Side-chain replacements in a minibinder against a DUF86 domain-containing protein

The target is a DUF86 domain-containing protein from Cyanobacteriota.

Target sequence: MERDKQSILDIVDSIHLIFEYLQSTNWENFEQNTKDQDAVIRRLTIIGEATKRLSHEFRSRNPEIPWRKMAGLRDIIVHEYDDLKLDIIRQIIEVELPAVLQSLQPLLPPPPENQSND

Starting binder sequence: MTAEERHHALADRLVAEVAREGATPEETREVRRFMGGMIDMFLDTMPAAELEDNLRRVVEGWRRKAAAR

Predicted starting complex, target first:
């Protein structure tokens, strides 16, 4: 229960960090910077692992959240198919993660006092 | 057959191609796992033809890697 809540916070924090990386650069620079690419890959792996740590009970109570999609992030990331990997990472950042974050919003307290989804 | 079932069927056929071309059992498992992750990730948001193309690109990537051995 408290462990599940911490896992959700880890997921949301990791998504926000990925978005911050995107805001601080552009795709052209990102494509040329393997350190930034590795940082994003690490955060995606953390999201997948945190999702797998969630209890079955917690996931069953929240069936509208795409748990399978989120867990699949780890399976995608382990490979070095250069052009395909960058295309896939771009799709994940631009399309998939915003949708995931939106689905997670009901699990977060939306306080006027700084829920961390700024 | 659902779109998800069609994509998994395609993935199985593509993995069979990889195996016939000399992939080790470990390589075969890795390729299939990656394809499964792509299906799980993109089924609802990527057009089916685009997802199919991406699955085929995984085989091409393996072929390039194998040729470099």
């Amino acid at each position: 229960m408290e462990r599940d809540k911490q896992s959700i916070l880890d997921i949301v924090d990791s998504i926000h960090l990925i978005f911050e990386y995107l805001q601080s650069t552009n795709w052209e620079n990102f494509e040329q910077n393997t350190k930034d690419q590795d940082a994003v890959i690490r955060r995606l792996t953390i999201i997948g692992e945190a999702t797998k740590r969630l209890s079955h009970e917690f996931r069953s109570r929240n069936p509208e959240i795409p748990w399978r999609k989120m867990a699949g992030l780890r399976d995608i990331i382990v490979h070095e198919y250069d052009d395909l990997k960058l295309d896939i990472i771009r799709q994940i950042i631009e399309v998939e993660l915003p949708a995931v974050l939106q689905s997670l919003q009901p699990l977060l307290p939306p306080p006027p006092e700084n829920q961390s989804n700024d | 057959m659902t779109a998800e079932e069609r994509h998994h069927a395609l993935a199985d056929r593509l993995v069979a191609e990889v195996a016939r071309e000399g992939a080790t059992p470990e390589e075969t498992r890795e390729v299939r796992r990656f394809m499964g992750g792509m299906i799980d990730m993109f089924l609802d948001t990527m057009p089916a033809a685009e997802l199919e193309d991406n699955l085929r690109r995984v085989v091409e990537g393996w072929r390039r890697k194998a040729a470099a051995r």

Every structure and every effect on binding described here comes from a computational prediction, and none has been measured.

The first trial puts histidine in place of Met41, in the binder's second helix. Following this replacement, the binder is predicted to bind far more weakly. Methionine lies against the target's Leu73, Ile76 and Ile92, as well as Lys69 and Glu96, whereas the histidine variant cannot be placed reliably on the target. A rigid, polar ring probably suits this largely hydrophobic patch poorly. The starting design remains the parent, the best design so far and the basis for the next trial.

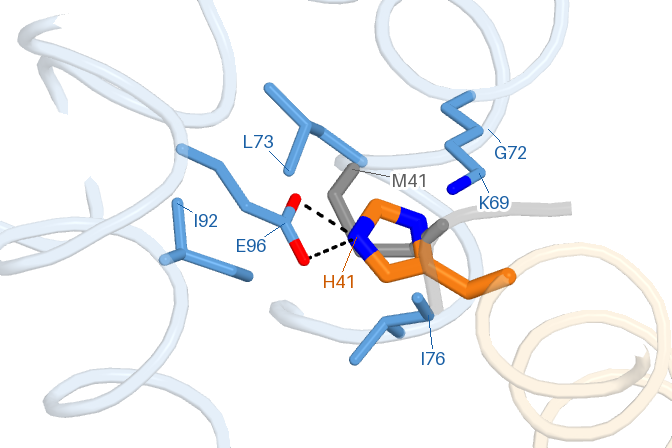
Histidine in place of Met41 near target Leu73, Ile76 and Ile92, with the old side chain gray, the new one orange and target residues blue. In every panel, a dashed line is a polar contact in that particular model; the discussion ignores those that don't recur across predictions.

Once serine is in place of the binder's neighbouring Phe42, predicted affinity is lower. The phenylalanine ring rests on target Ile88, Gln91, Ile92 and Glu96. No dependable complex emerges with serine, which is presumably too small and polar to cover the two isoleucines. Phe42 stays.

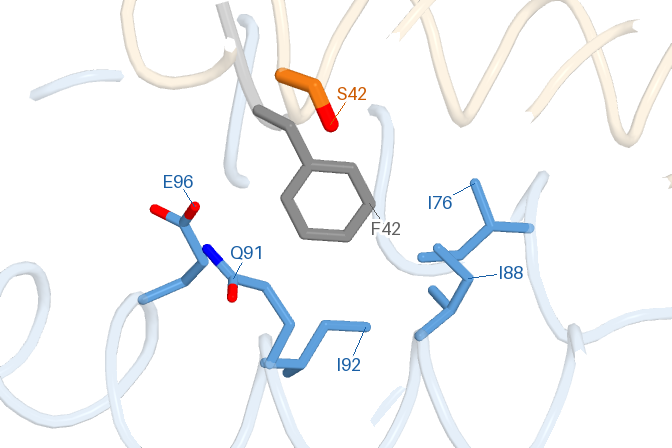
Serine in place of Phe42, near target Ile88, Gln91, Ile92 and Glu96.

The third trial combines aspartate in place of Glu4, serine in place of Glu30 and tyrosine in place of Met41. Compared with the parent, this set is predicted to reduce affinity sharply. In the parent, Glu4 on the first helix forms a salt bridge with target Arg68, and Glu30 on the second touches target His79. The variant's binding position is uncertain. Losing methionine may again be the trouble, but the three effects cannot be separated, and none of the replacements is kept.

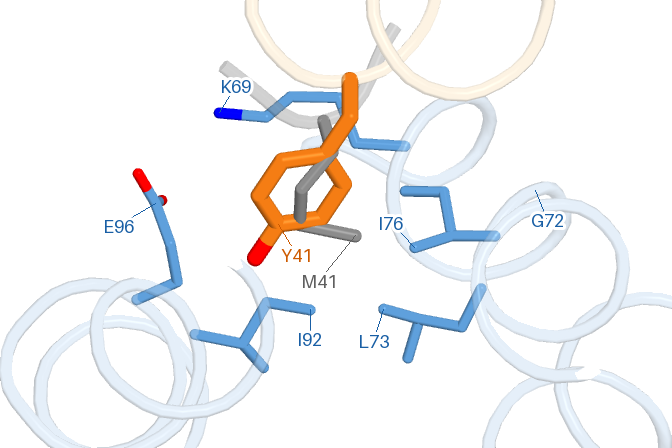
Tyrosine in place of Met41, near target Lys69, Leu73, Ile76 and Ile92.

Introduced into the parent, tyrosine in place of Phe42 is a large setback for predicted binding. The only addition is a hydroxyl, yet the binder no longer docks convincingly. The site by target Ile88 and Ile92 may lack room or a hydrogen-bond partner for that group, so an aromatic ring alone seems insufficient. The parent stands.

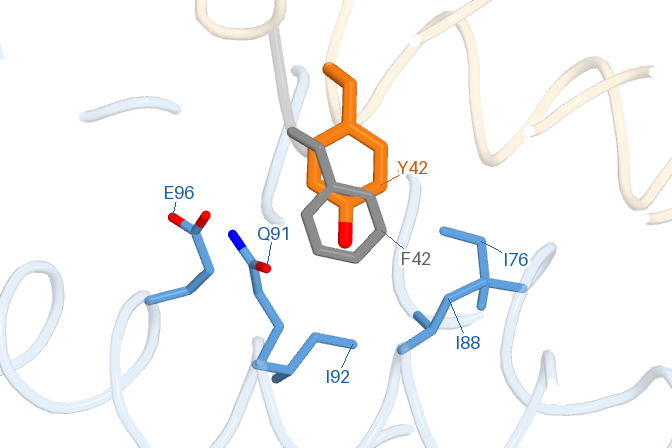
Tyrosine in place of Phe42, near target Ile88, Gln91 and Ile92.

If leucine is introduced in place of Val31 and glutamate in place of Asp40, the computed verdict is essentially no change. Both sit in the binder's second helix. Leucine settles against target Tyr81, which valine only grazes, while glutamate gives up aspartate's salt bridge to target Arg68 and lies near the negative charge of target Asp75. A gain and a loss may cancel, or both may matter little. Neither replacement is carried forward.

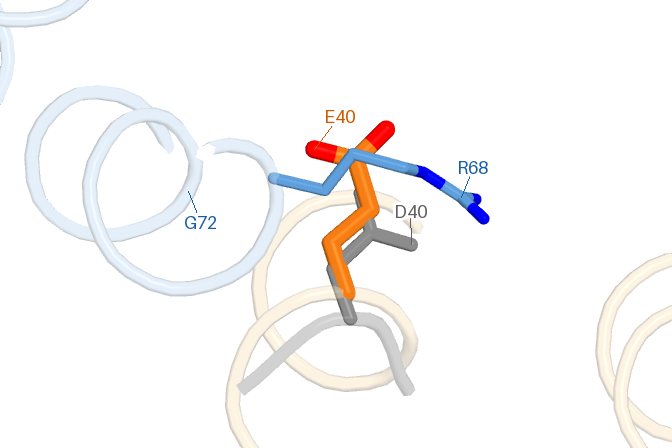
Glutamate in place of Asp40, with target Arg68 and Gly72.

The sixth trial places glutamine at the site of Met41 and leucine at that of Arg57. Following these replacements, modelled binding is much weaker. Arg57, on the binder's third helix, leans on target Leu84 and pairs with target Asp87. The variant yields no trustworthy arrangement, but leucine cannot form that salt bridge, and glutamine offers a polar amide where methionine is nonpolar. Either could contribute, and both are dropped.

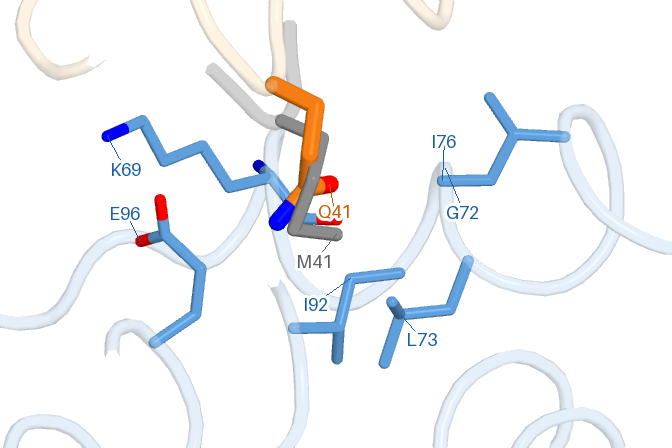
Glutamine in place of Met41, near target Leu73, Ile76 and Ile92.

Methionine in place of Arg33 together with arginine in place of Lys65, compared with the parent, is predicted to enhance affinity. Arg33 in the binder's second helix lies against target Asp75, whereas methionine only brushes Asp75 and Val78. On the third helix, Lys65 scarcely reaches target Glu80, but arginine forms a salt bridge with Asp82 in the same acidic loop. The backbone of binder Met41 also gains a hydrogen bond to target Lys69. The new charge pair is a plausible cause, though neither replacement is tested alone. Both enter the parent.

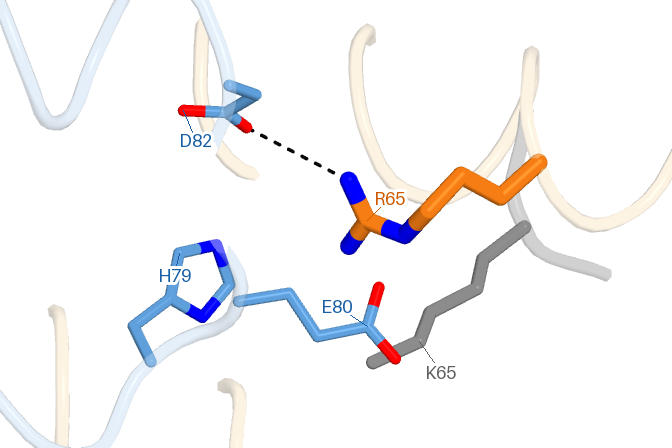
Arginine in place of Lys65, beside target His79, Glu80 and Asp82.

Once glutamate is in place of Asp40 and methionine in place of Arg65, affinity is expected to be far lower. Here glutamate keeps aspartate's contacts, including the salt bridge to target Arg68. Methionine loses the bridge to target Asp82 and finds no lasting partner. Binder Phe34 also leaves target His79, and the hydrogen bond from binder Met41 to target Lys69 disappears. This points toward the loss of Arg65 without proving it responsible, and the parent is retained.

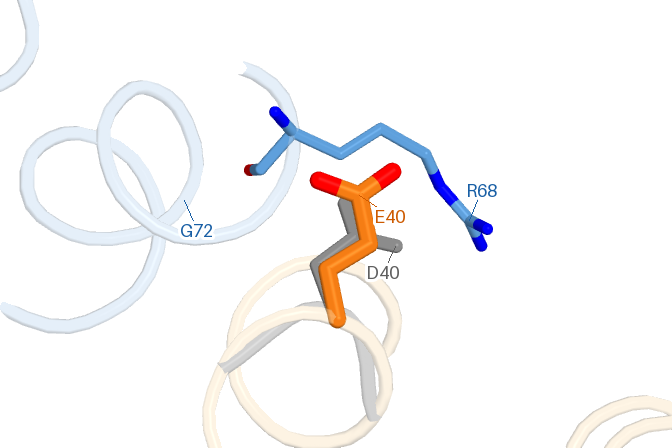
Glutamate in place of Asp40, with target Arg68 and Gly72.

Introduced together, aspartate in place of Met41, glutamate in place of Thr45 and leucine in place of Arg57 are a severe setback for predicted binding. Thr45, in the loop after the binder's second helix, hydrogen-bonds to target Glu96, which binder Met41 also touches. The variant has no reliable placement. Two new negative charges may be repelled by Glu96, and the salt bridge to target Asp87 is forfeited as well. All three are discarded.

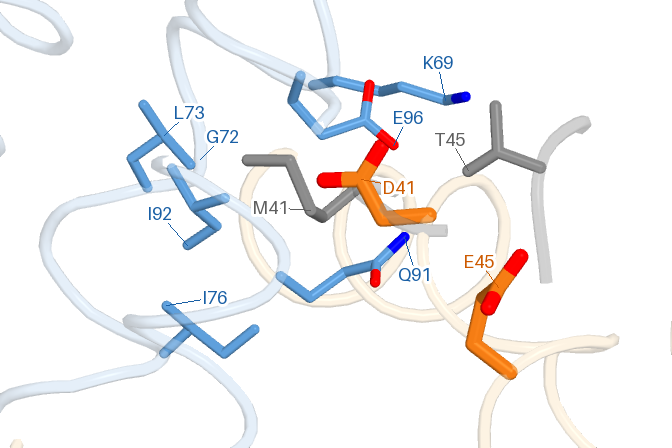
Aspartate in place of Met41 and glutamate in place of Thr45, near target Leu73, Ile92 and Glu96.

If tryptophan is introduced in place of Gly37, leucine in place of Met38 and alanine in place of Met46, the predicted verdict is impairment. Glycine, in the binder's second helix, hardly meets the target. Tryptophan covers target Gly72, Asp75, Ile76 and Ile88 and hydrogen-bonds to the Gly72 backbone. However, position 38 shifts from target Ile76 to Ile88, and alanine in the loop loses methionine's contact with target Gln91. Binder Phe34 leaves target Ile76, while target Arg68 loses its bridge to binder Glu4 and its packing with binder Asp40. The losses apparently outweigh the gains, and the set is not kept.

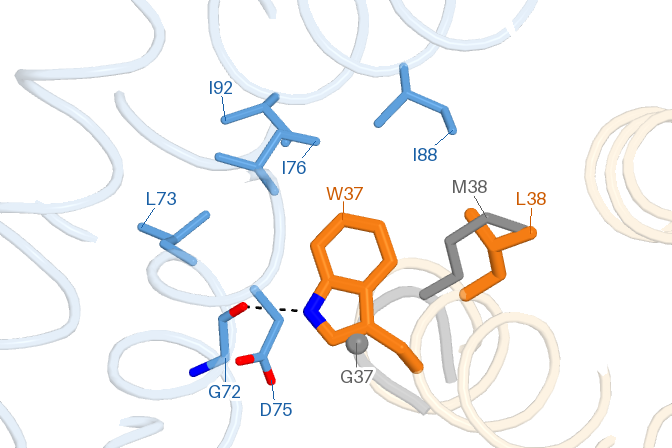
Tryptophan in place of Gly37 and leucine in place of Met38, near target Gly72, Asp75, Ile76 and Ile88.

The eleventh trial has leucine in place of Phe34, asparagine in place of Phe42 and methionine in place of Arg57. Following these replacements, the binder is expected to bind far more weakly. Phe34, on the second helix, contacts target Ile76, His79 and Leu84 in the parent, but the variant's contacts cannot be read with confidence. Removing two aromatic rings and a salt bridge probably strips away too much of the interface. The parent is unchanged.

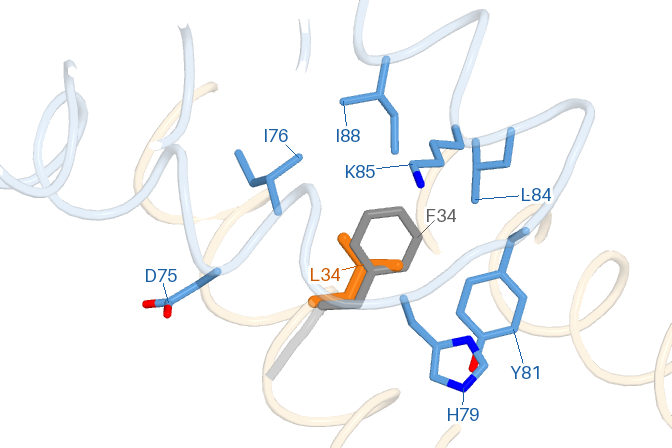
Leucine in place of Phe34, near target Ile76, His79, Tyr81 and Leu84.

Once phenylalanine is in place of Glu4, tryptophan in place of Phe34 and glutamine in place of Met38, computed affinity is much lower. Again no credible complex forms. The replacements remove a charge partner for target Arg68, enlarge the ring beside target Leu84 and make a neighbour of target Ile76 polar. Any of these might be costly, and none goes forward.

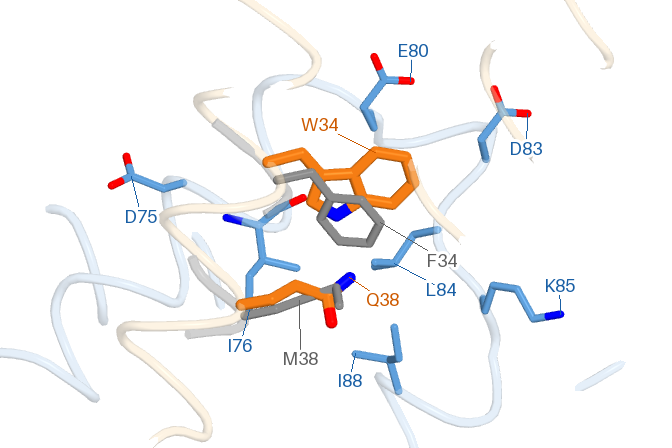
Tryptophan in place of Phe34 and glutamine in place of Met38, near target Ile76, Leu84 and Ile88.

Tryptophan in place of Gly37, now alone, is predicted to enhance affinity greatly compared with the parent. Where glycine offers no side chain, the indole lies against target Asp75, Ile76 and Ile88 and hydrogen-bonds to the backbone of target Gly72. It likely fills vacant space while satisfying its one polar group. Binder Phe34 moves from target Ile76 and His79 onto Ile77, Val78 and Ile88, and the gain comes despite losing the bridge from binder Glu4 to target Arg68. Trp37 joins the parent. The tenth trial's decline therefore seems to stem from Leu38, Ala46 or both, at least alongside tryptophan.

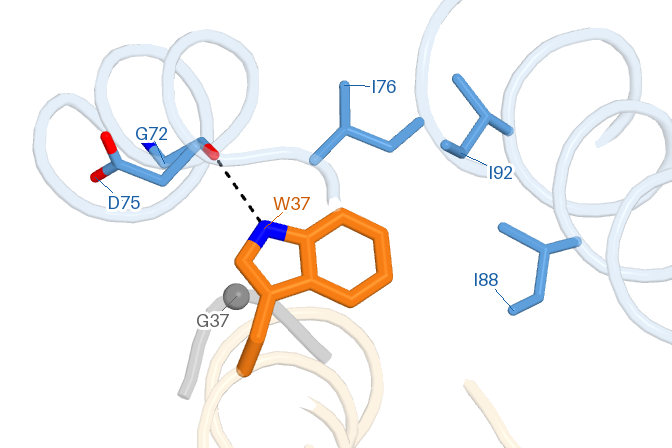
Tryptophan in place of Gly37, with target Gly72, Asp75, Ile76 and Ile88.

Introduced into this parent, methionine in place of Phe34 and histidine in place of Trp37 are a major setback for modelled binding. Histidine retains contact with target Asp75 but loses the isoleucines and the Gly72 hydrogen bond. Methionine touches target Ile76, where phenylalanine spans Ile77, Val78, Tyr81, Leu84 and Ile88. The smaller side chains probably leave hydrophobic surface uncovered, and neither is adopted.

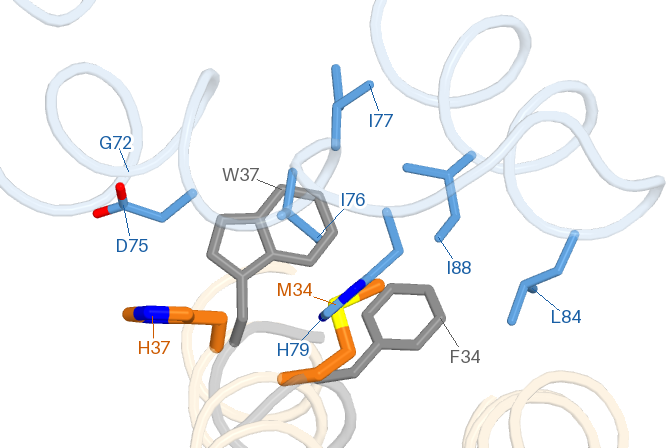
Methionine in place of Phe34 and histidine in place of Trp37, near target Gly72, Asp75, Ile76 and Ile88.

If phenylalanine is introduced in place of Met35 and glutamate in place of Arg64, the computed verdict is weaker binding. These positions, on the binder's second and third helices, make no persistent target contact before or after, so direct contacts do not explain the result. Binder Phe34 does lose touch with target Val78 and Leu84, suggesting an indirect shift, and a negative charge may be unwelcome near target Asp82. The parent stays as it is.

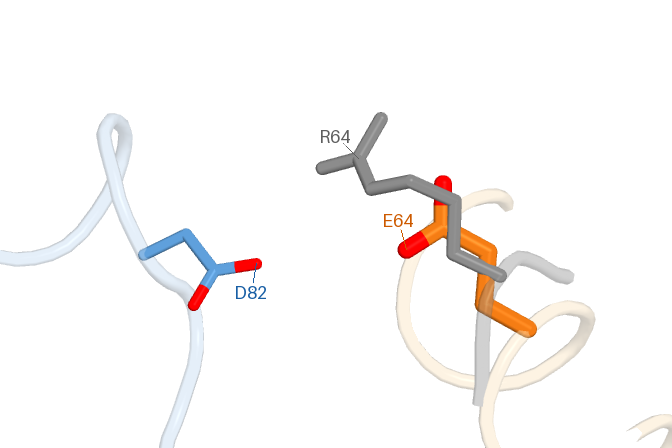
Glutamate in place of Arg64, with target Asp82.

The sixteenth trial puts glutamine in place of Phe34, glutamine in place of Asn54 and lysine in place of Arg57. Following these replacements, the binder is predicted to bind more strongly. Gln34 trades the ring's broad coverage for contact with target Ile77 and a hydrogen bond to its backbone. On the third helix, the longer Gln54 still touches target Leu84 and adds a hydrogen bond to Asp87, while Lys57 preserves arginine's contact with Leu84 and its salt bridge to Asp87. Binder Glu30 is no longer close to the like-charged target Glu80 and hydrogen-bonds to target His79, and binder Met38 and Val58 now meet target Leu84. Better polar pairing may explain the gain, though no single replacement can be credited. All three are kept.

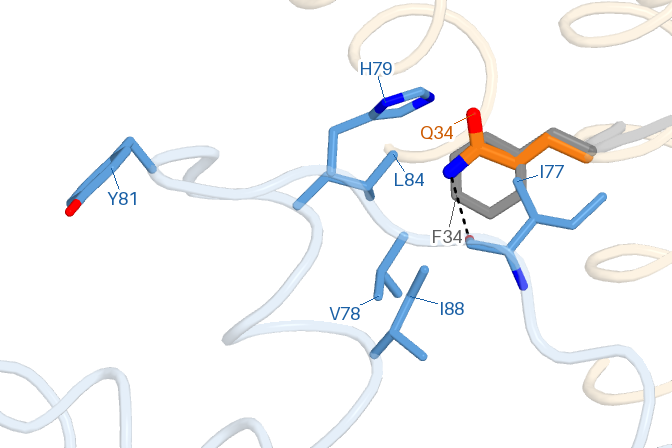
Glutamine in place of Phe34, near target Ile77, Val78, His79 and Leu84.

This last design is the best overall, with a confidently modelled interface and far better predicted binding than the start. It carries the replacements Met33, Gln34, Trp37, Gln54, Lys57 and Arg65.

Final binder sequence: MTAEERHHALADRLVAEVAREGATPEETREVRMQMGWMIDMFLDTMPAAELEDQLRKVVEGWRRRAAAR

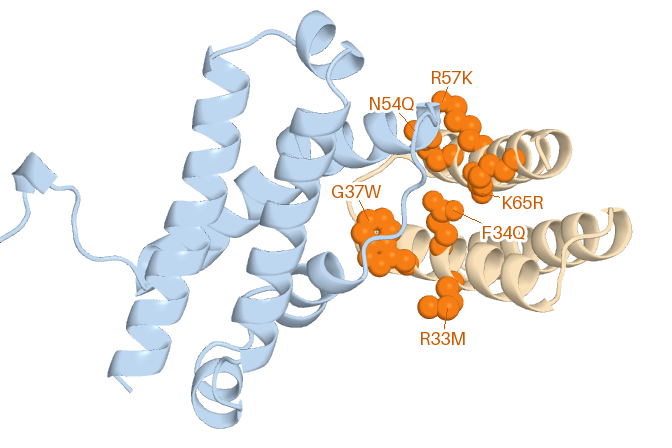
The whole final complex, with the target pale blue, the binder pale orange and side chains that differ from the start shown as orange spheres.

The predictions favor a binder whose second helix covers the target's Leu73, Ile76, Leu84, Ile88 and Ile92 with large nonpolar side chains. Tryptophan at binder position 37 is the best-supported gain, combining hydrophobic contact with a hydrogen bond to the target backbone. Beside it, they favor keeping methionine at 41 and phenylalanine at 42. The case for methionine at 38 and 46 rests only on combined replacements.

Around that core, the predictions favor matched polar partners: glutamine at binder position 34 for the backbone of target Ile77, threonine at 45 for target Glu96, and glutamine at 54 with a positive residue at 57 for target Asp87. Arginines at 64 and 65 both pair with target Asp82 in the final model. None of these polar preferences is isolated by a single replacement. The choices to avoid are polar, charged or ring-bearing residues at 41, small or polar ones at 42, including tyrosine, and probably a smaller side chain at 37 or the removal of positive charge facing target Asp82 and Asp87.